The target is a thiamine pyrophosphate enzyme N-terminal TPP-binding domain-containing protein from Planctomycetota.

Target sequence: MFSGEQIVAELTEMGITHIVWLPDSTLGQWESALQDASGMTLVRVCREGEAWAVAMGLELGGAKPLVMIQCTGLFDSGDSLRNALYDYGVPLFAVIGYRNALNPAADDSARTYTEPNLKSWNIEYRLIDSSGKLPELKAHYSTCRQARRPGAVLIAEGRM

Starting minibinder sequence: MDKSERALRLALYAAFLYLKRKGIYEVGYEMDEKGNVYIFARELDDEEYEELKEEFEEVVEER

Computed backbone of the complex, before any changes:
Amino acid sequence: MFSGEQIVAELTEMGITHIVWLPDSTLGQWESALQDASGMTLVRVCREGEAWAVAMGLELGGAKPLVMIQCTGLFDSGDSLRNALYDYGVPLFAVIGYRNALNPAADDSARTYTEPNLKSWNIEYRLIDSSGKLPELKAHYSTCRQARRPGAVLIAEGRM
Amino acid sequence: MDKSERALRLALYAAFLYLKRKGIYEVGYEMDEKGNVYIFARELDDEEYEELKEEFEEVVEER
Repeated sequence: MFSGEQIVAELTEMGITHIVWLPDSTLGQWESALQDASGMTLVRVCREGEAWAVAMGLELGGAKPLVMIQCTGLFDSGDSLRNALYDYGVPLFAVIGYRNALNPAADDSARTYTEPNLKSWNIEYRLIDSSGKLPELKAHYSTCRQARRPGAVLIAEGRM
Repeated sequence: MDKSERALRLALYAAFLYLKRKGIYEVGYEMDEKGNVYIFARELDDEEYEELKEEFEEVVEER
């Protein structure tokens, strides 16, 4: 859907300084571009709970972080996500690989429960399901930052 | 202190707090030539721990 170069350009315009990243088949094609991007630091963690904690600390330290995980990582995030977003009140933002979003024939619970999971945490999100929608990433990020609320963008994938 | 260095220090302490709740009492990082970071478990010495803790708590209290 989007090349790594396209994502890096968008994140640069957004002023993102750190990308908190787990290896992920859905977004994995972006990794080399993110690793090589000037002006941004790729921060690799071992589990999704760490991603939210690391991002929180980066934000508190004056950086402008963004969490990048797959939707199954969102399911694994619960306790740390709750702690960062609602105990500490740090309005973090995530880009989430939405496995099988464009493949309705797949009986994939990751597809079924991603949006309800975000709603249960009161995280406002936008679905990017075509190449023309990339500008919605920056737009939604800006809205969430101005409102000091957490937010997310789902990057739709098919035929995973 | 450089903003990037401060942010990384607070990230390490936040990761430690999370990991400690999961029974993991060590955190560390390595940095490649470009400055990208990998967070992993390692032992912090007592001085490192107290410095990170003080800085983190100060920032949280200022909010």

All structures and binding changes described here are computational predictions, not laboratory measurements.

## Variant 1: Ser4Asn

With Ser4Asn in place, the binder is predicted to roughly match its parent, the starting design, which is retained. Both side chains at this first-helix position only graze target His18. Binder Tyr38 gains a hydrogen bond to target Arg44, without evident benefit.

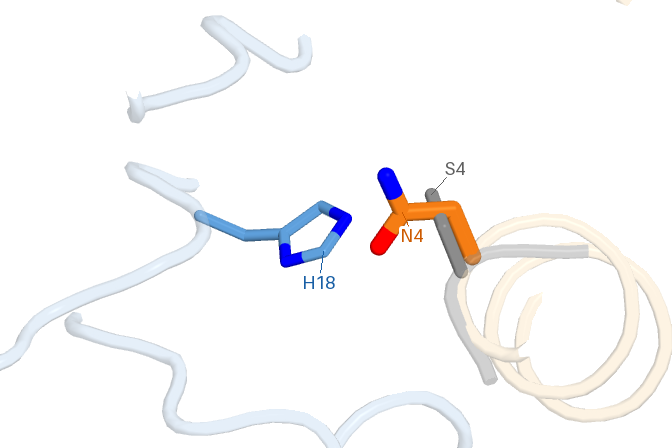
Ser4Asn beside target His18, with the old side chain gray, the new one orange and the target residue blue. The close-ups each come from a single predicted structure, whose polar contacts are dashed; only those that persist from model to model count as bonds in the text.

## Variant 2: Leu10Gly

If Leu10Gly were made, binding would be expected to weaken. Leu10, in the binder's first helix, rests against target Gly57, Leu60 and Gly61. The variant cannot be placed reliably on the target, plausibly because glycine removes this packing and loosens the helix.

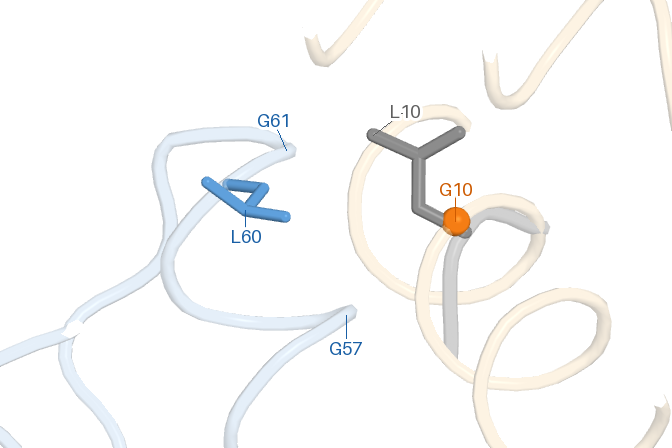
Leu10Gly with target Gly57, Leu60 and Gly61.

## Variant 3: Arg21Met

The predicted affinity of the Arg21Met variant falls behind the parent's. Arg21, in the binder's first helix, forms a salt bridge with target Asp79. The new binding geometry is uncertain, but neutral methionine cannot preserve that charge pair, which may explain the loss.

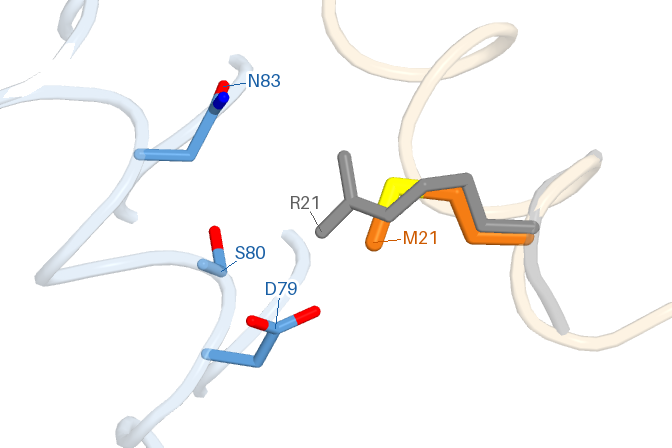
Arg21Met near target Asp79, Ser80 and Asn83.

## Variant 4: Lys34Asp

Carrying Lys34Asp, the binder is predicted to underperform the parent. The loop lysine lies at the fringe of target Gln35 and Asp36. Aspartate could be repelled by target Asp36, although no dependable model of the complex confirms this.

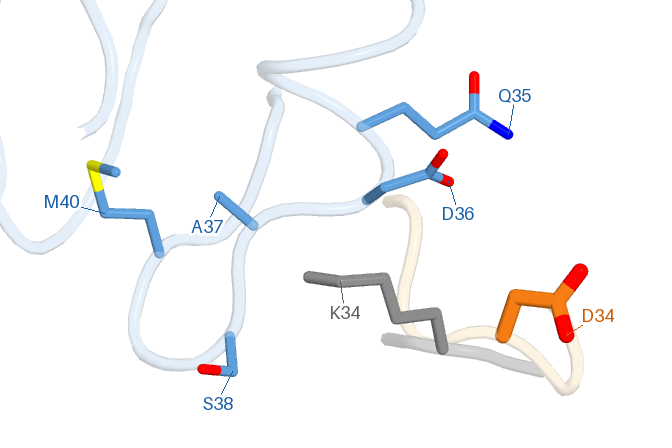
Lys34Asp with target Gln35, Asp36 and their neighbors.

## Variant 5: Arg6Ser

Introducing Arg6Ser is expected to compromise binding. Arg6, in the binder's first helix, only brushes target Gly61, and the variant's placement is unresolved. So marginal a contact does not explain the loss.

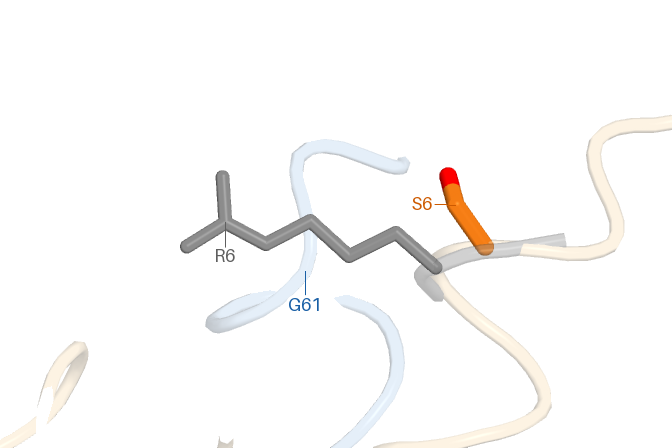
Arg6Ser beside target Gly61.

## Variant 6: Val37Phe

Set against the parent, Val37Phe comes out behind in computed affinity. Val37, in the binder's second strand, makes backbone hydrogen bonds with target Leu42 and Arg44 and packs against Val43. The variant has no well-defined binding mode; an aromatic ring may be too bulky for this strand pairing.

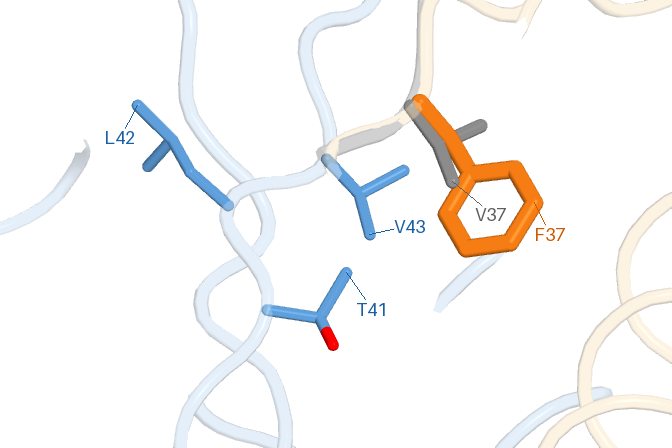
Val37Phe alongside target Thr41, Leu42 and Val43.

## Variant 7: Asp2Ser

With Asp2Ser, the binder is predicted to outperform the parent, and the edit is carried forward. Neither residue at this loop position makes a lasting target contact. Binder Tyr38 gains a hydrogen bond to target Arg44, but that bond brings no benefit in variant 1, so the contacts leave the improvement unexplained.

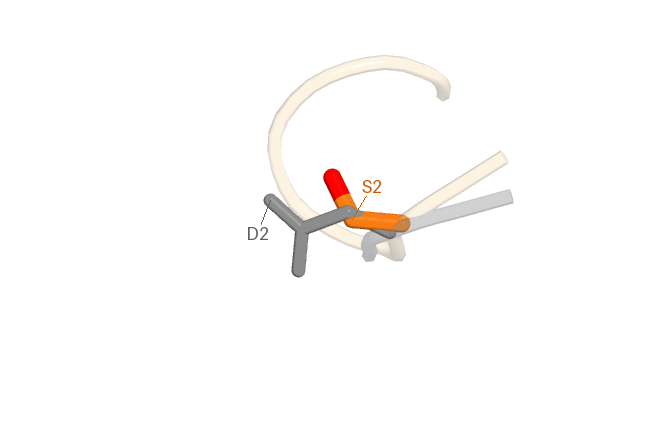
Asp2Ser, with no target residue close enough to draw.

## Variant 8: Ala7His/Tyr38Leu

If Ala7His/Tyr38Leu were made, modelled binding would suffer. In the parent, first-helix Ala7 sits against target Leu58 and Gly61, while second-strand Tyr38 packs against and hydrogen-bonds to target Arg44. Histidine may crowd the target helix, and leucine cannot make that bond. The variant's pose is unreliable, and this pair alone cannot separate the effects.

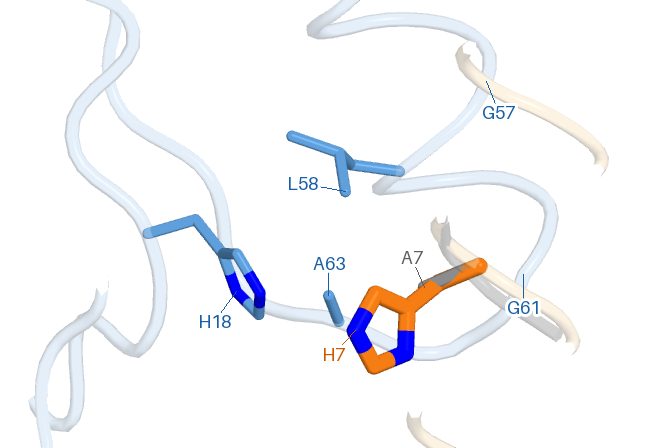
Ala7His among target His18, Gly57, Leu58, Gly61 and Ala63.

## Variant 9: Val37Ala

The predicted affinity of the Val37Ala variant comes out far behind the parent's. No trustworthy bound structure emerges. Alanine offers less surface to target Val43 and favors strands less than valine does, so it may undermine the backbone pairing with target Leu42 and Arg44.

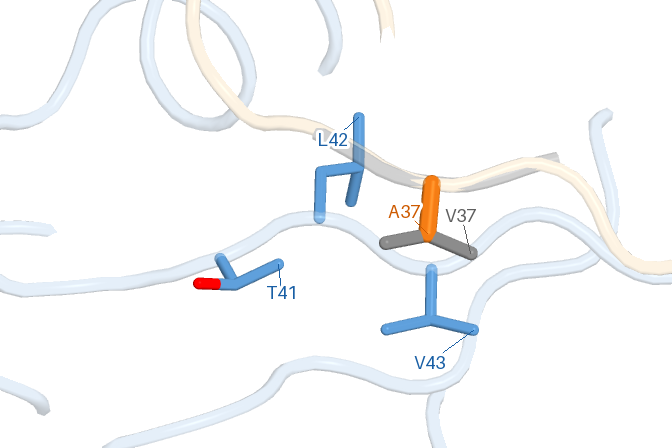
Val37Ala opposite target Thr41, Leu42 and Val43.

## Variant 10: Leu17Val/Val37Asp

With Leu17Val/Val37Asp in place, the binder is predicted to fall far short of the parent. Leu17, in the binder's first helix, scarcely reaches target Tyr88, whereas binder Val37 pairs with the target strand. A charge beside target Val43 is a plausible cause, but the geometry is uncertain and neither edit is tested alone.

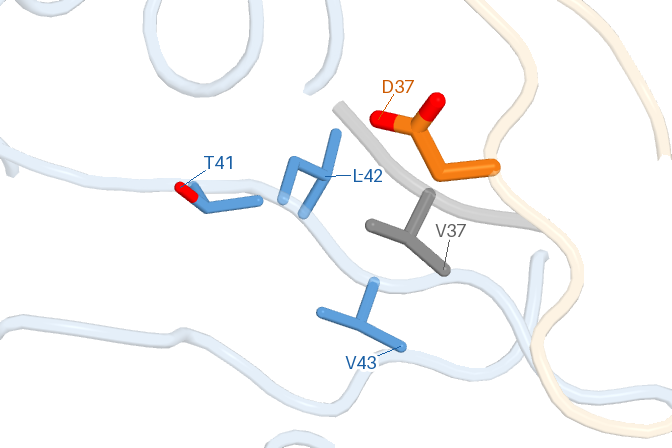
Val37Asp with target Thr41, Leu42 and Val43.

## Variant 11: Tyr38Leu

Tyr38Leu alone is expected to leave binding essentially unchanged, and the parent stays. Leucine loses the hydrogen bond to target Arg44 but still packs against it, suggesting that the bond is dispensable. This implicates Ala7His, alone or in combination, in the loss in variant 8.

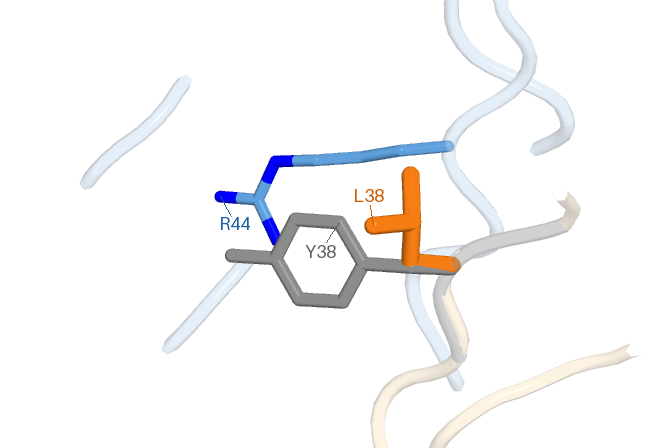
Tyr38Leu beside target Arg44.

## Variant 12: Tyr18Glu/Lys22Tyr

The computed affinity of Tyr18Glu/Lys22Tyr trails the parent's. In the binder's first helix, Tyr18 covers target Arg47, Gly49, Glu50 and Ser80; glutamate instead contacts Gly49 and Ala53 and hydrogen-bonds to Ser80. Binder position 22 trades a salt bridge with target Asp79 for glancing contacts with Arg47 and Ser80. Together the edits make the binder more negative beside two acidic target residues, a likely penalty, though their shares are unknown.

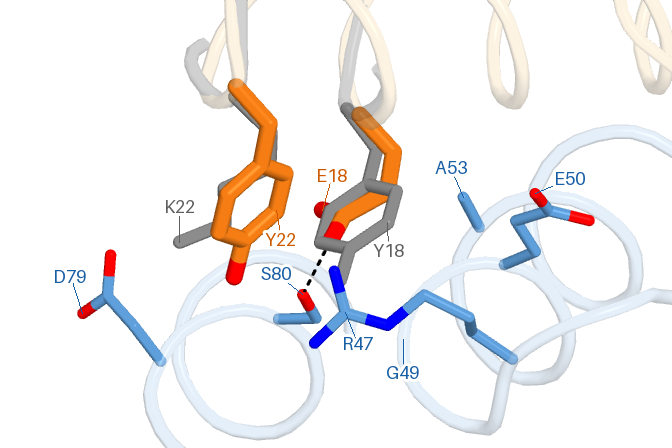
Tyr18Glu/Lys22Tyr with target Arg47, Gly49, Glu50, Ala53, Asp79 and Ser80.

## Variant 13: Asn36Ile

With Asn36Ile, the binder is predicted to underperform the parent. Asn36, in the binder's second strand, hydrogen-bonds to the backbone of target Gln35 and Leu42. Isoleucine packs against both and against target Arg44, but this apparently fails to compensate for the lost hydrogen bonds.

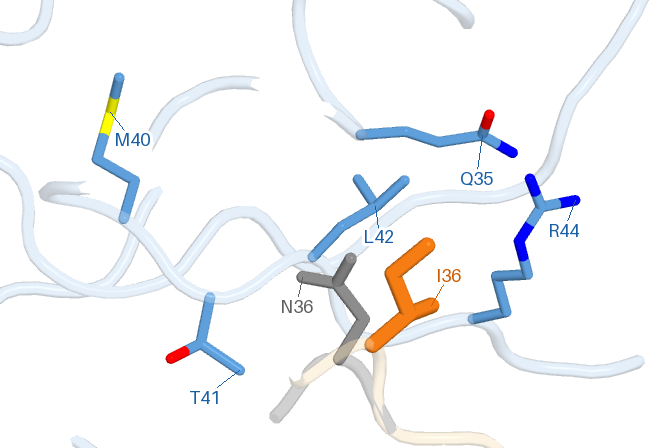
Asn36Ile near target Gln35, Leu42 and Arg44.

## Variant 14: Leu10Ile/Tyr38Leu

If Leu10Ile/Tyr38Leu were made, predicted binding would improve greatly, and both edits join the parent. Binder Ile10 keeps contact with target Gly57 and Gly61 but leaves Leu60, while binder Ala11 newly reaches target Gly57. Binder Leu38 again packs against target Arg44 without a hydrogen bond.

Because Tyr38Leu alone is neutral in the same parent, the gain appears to require Ile10, possibly together with Leu38. Isoleucine may seat the helix better over the target's exposed glycines. That remains an inference, since some contacts also disappear, including that of binder Ala14 with target Ala53.

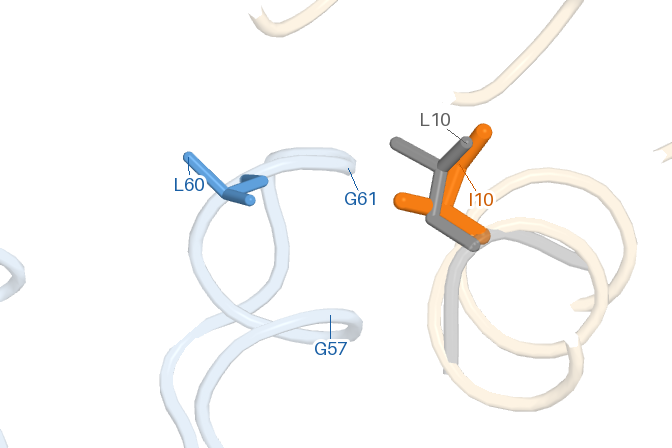
Leu10Ile with target Gly57, Leu60 and Gly61.

## Variant 15: Leu52Ile

Set against the parent, Leu52Ile comes out far behind in predicted affinity. Neither residue at this second-helix position consistently touches the target, yet binder Ile10 loses contact with target Gly61. Altered packing within the binder may be responsible, but the contacts offer no direct explanation.

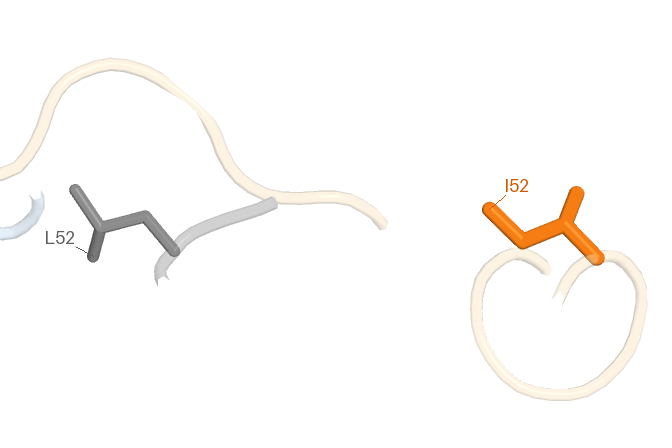
Leu52Ile, with the old binder laid onto the new pose and no target residue near enough to draw.

## Variant 16: Ser4Asn

With Ser4Asn added, the binder is predicted to outperform the current parent, and the edit is kept. Where serine only skims target His18, asparagine now forms a hydrogen bond. Binder Val37 and Ile39 also gain packing against target Thr41 and Val54, respectively. The same edit is neutral in variant 1, so the intervening edits may position it to make this bond.

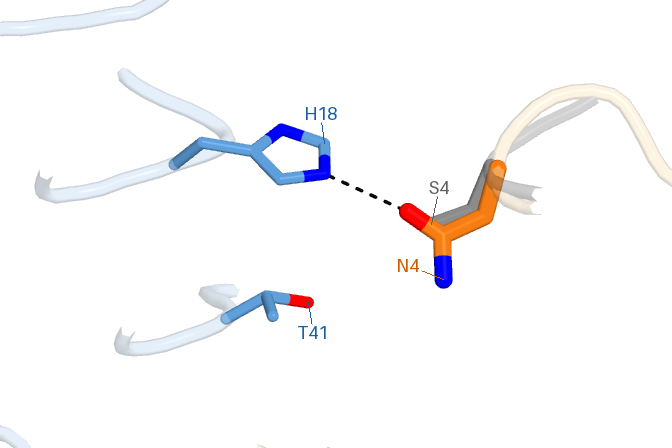
Ser4Asn with target His18 and Thr41.

## Variant 17: Ala7Met

Making Ala7Met is expected to compromise binding severely. Binder Ala7 rests on target Gly61, and methionine extends to Gly62 and Ala63 as well. However, binder Ile10, Asn36 and Val37 lose packing against target Gly61, Gln35 and Thr41, respectively. The longer side chain may wedge the surfaces apart, consistent with the loss involving Ala7His.

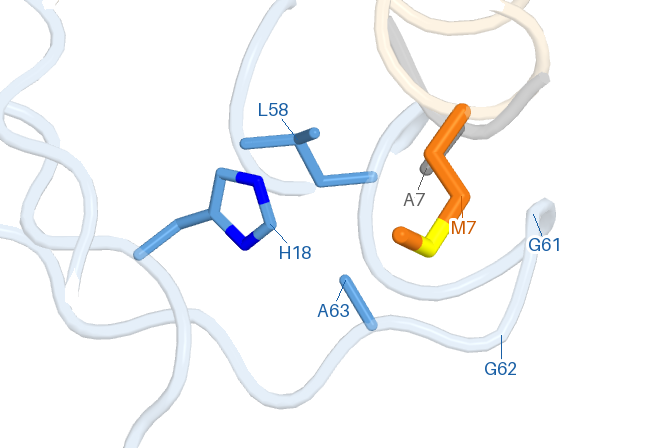
Ala7Met near target Gly61, Gly62 and Ala63.

## Variant 18: Leu8Ile/Leu19Tyr

The modelled affinity of Leu8Ile/Leu19Tyr lies far below that of the parent, which is retained. In the binder's first helix, position 8 remains peripheral, while Tyr19 keeps leucine's packing against target Glu50 and adds a hydrogen bond. Binder Asn36, Val37 and Ile39 lose packing against target Gln35, Thr41 and Val54, respectively. A disturbed strand may outweigh the new bond, but neither edit can be singled out.

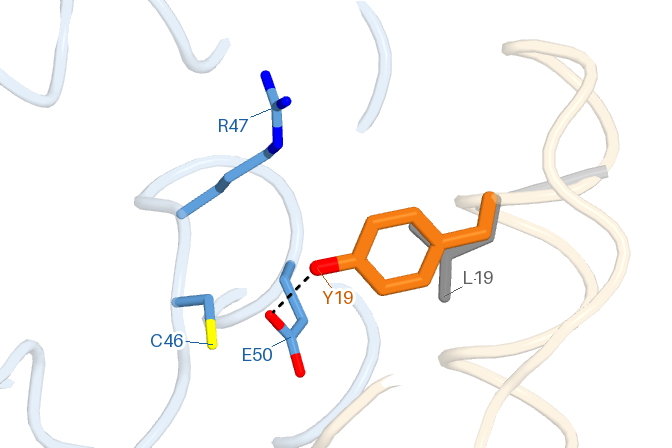
Leu19Tyr beside target Cys46, Arg47 and Glu50.

## Best design and target preferences

The best design is variant 16, which carries Asp2Ser/Ser4Asn/Leu10Ile/Tyr38Leu. Its interface is modelled with confidence, and it is predicted to bind far better than the starting design.

Final sequence: MSKNERALRIALYAAFLYLKRKGIYEVGYEMDEKGNVLIFARELDDEEYEELKEEFEEVVEER

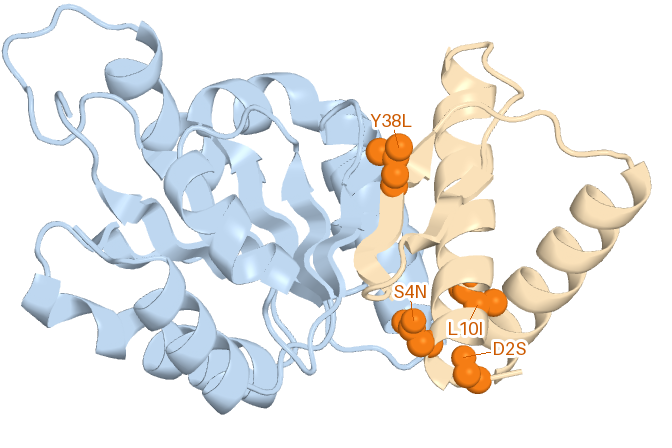
The final complex, with the target pale blue, the binder pale orange and side chains that differ from the start as orange spheres.

The predictions favor a binder whose strand pairs with target Leu42 to Arg44. On that binder strand they favor asparagine at 36 for hydrogen bonds to the target backbone, and valine at 37 over a larger or smaller side chain. Position 38 accepts tyrosine or leucine, and Ile39, never varied, adds backbone pairing and nonpolar packing.

Along the binder's first helix, the predictions favor a small alanine at 7 and isoleucine at 10 over the surface around target Gly57 and Gly61, with asparagine at 4 when it can hydrogen-bond to target His18. They also favor a positive charge at binder position 21, facing target Asp79. Binder Tyr18 and Lys22 appear worth keeping, though they are tested only together.

The changes to avoid in the binder are bulk at 7, glycine at 10, a nonpolar residue at 36, and aspartate at 34 and probably 37. Positions with little or no target contact also matter: the predictions favor binder Ser2, Arg6 and Leu52 over the alternatives tried.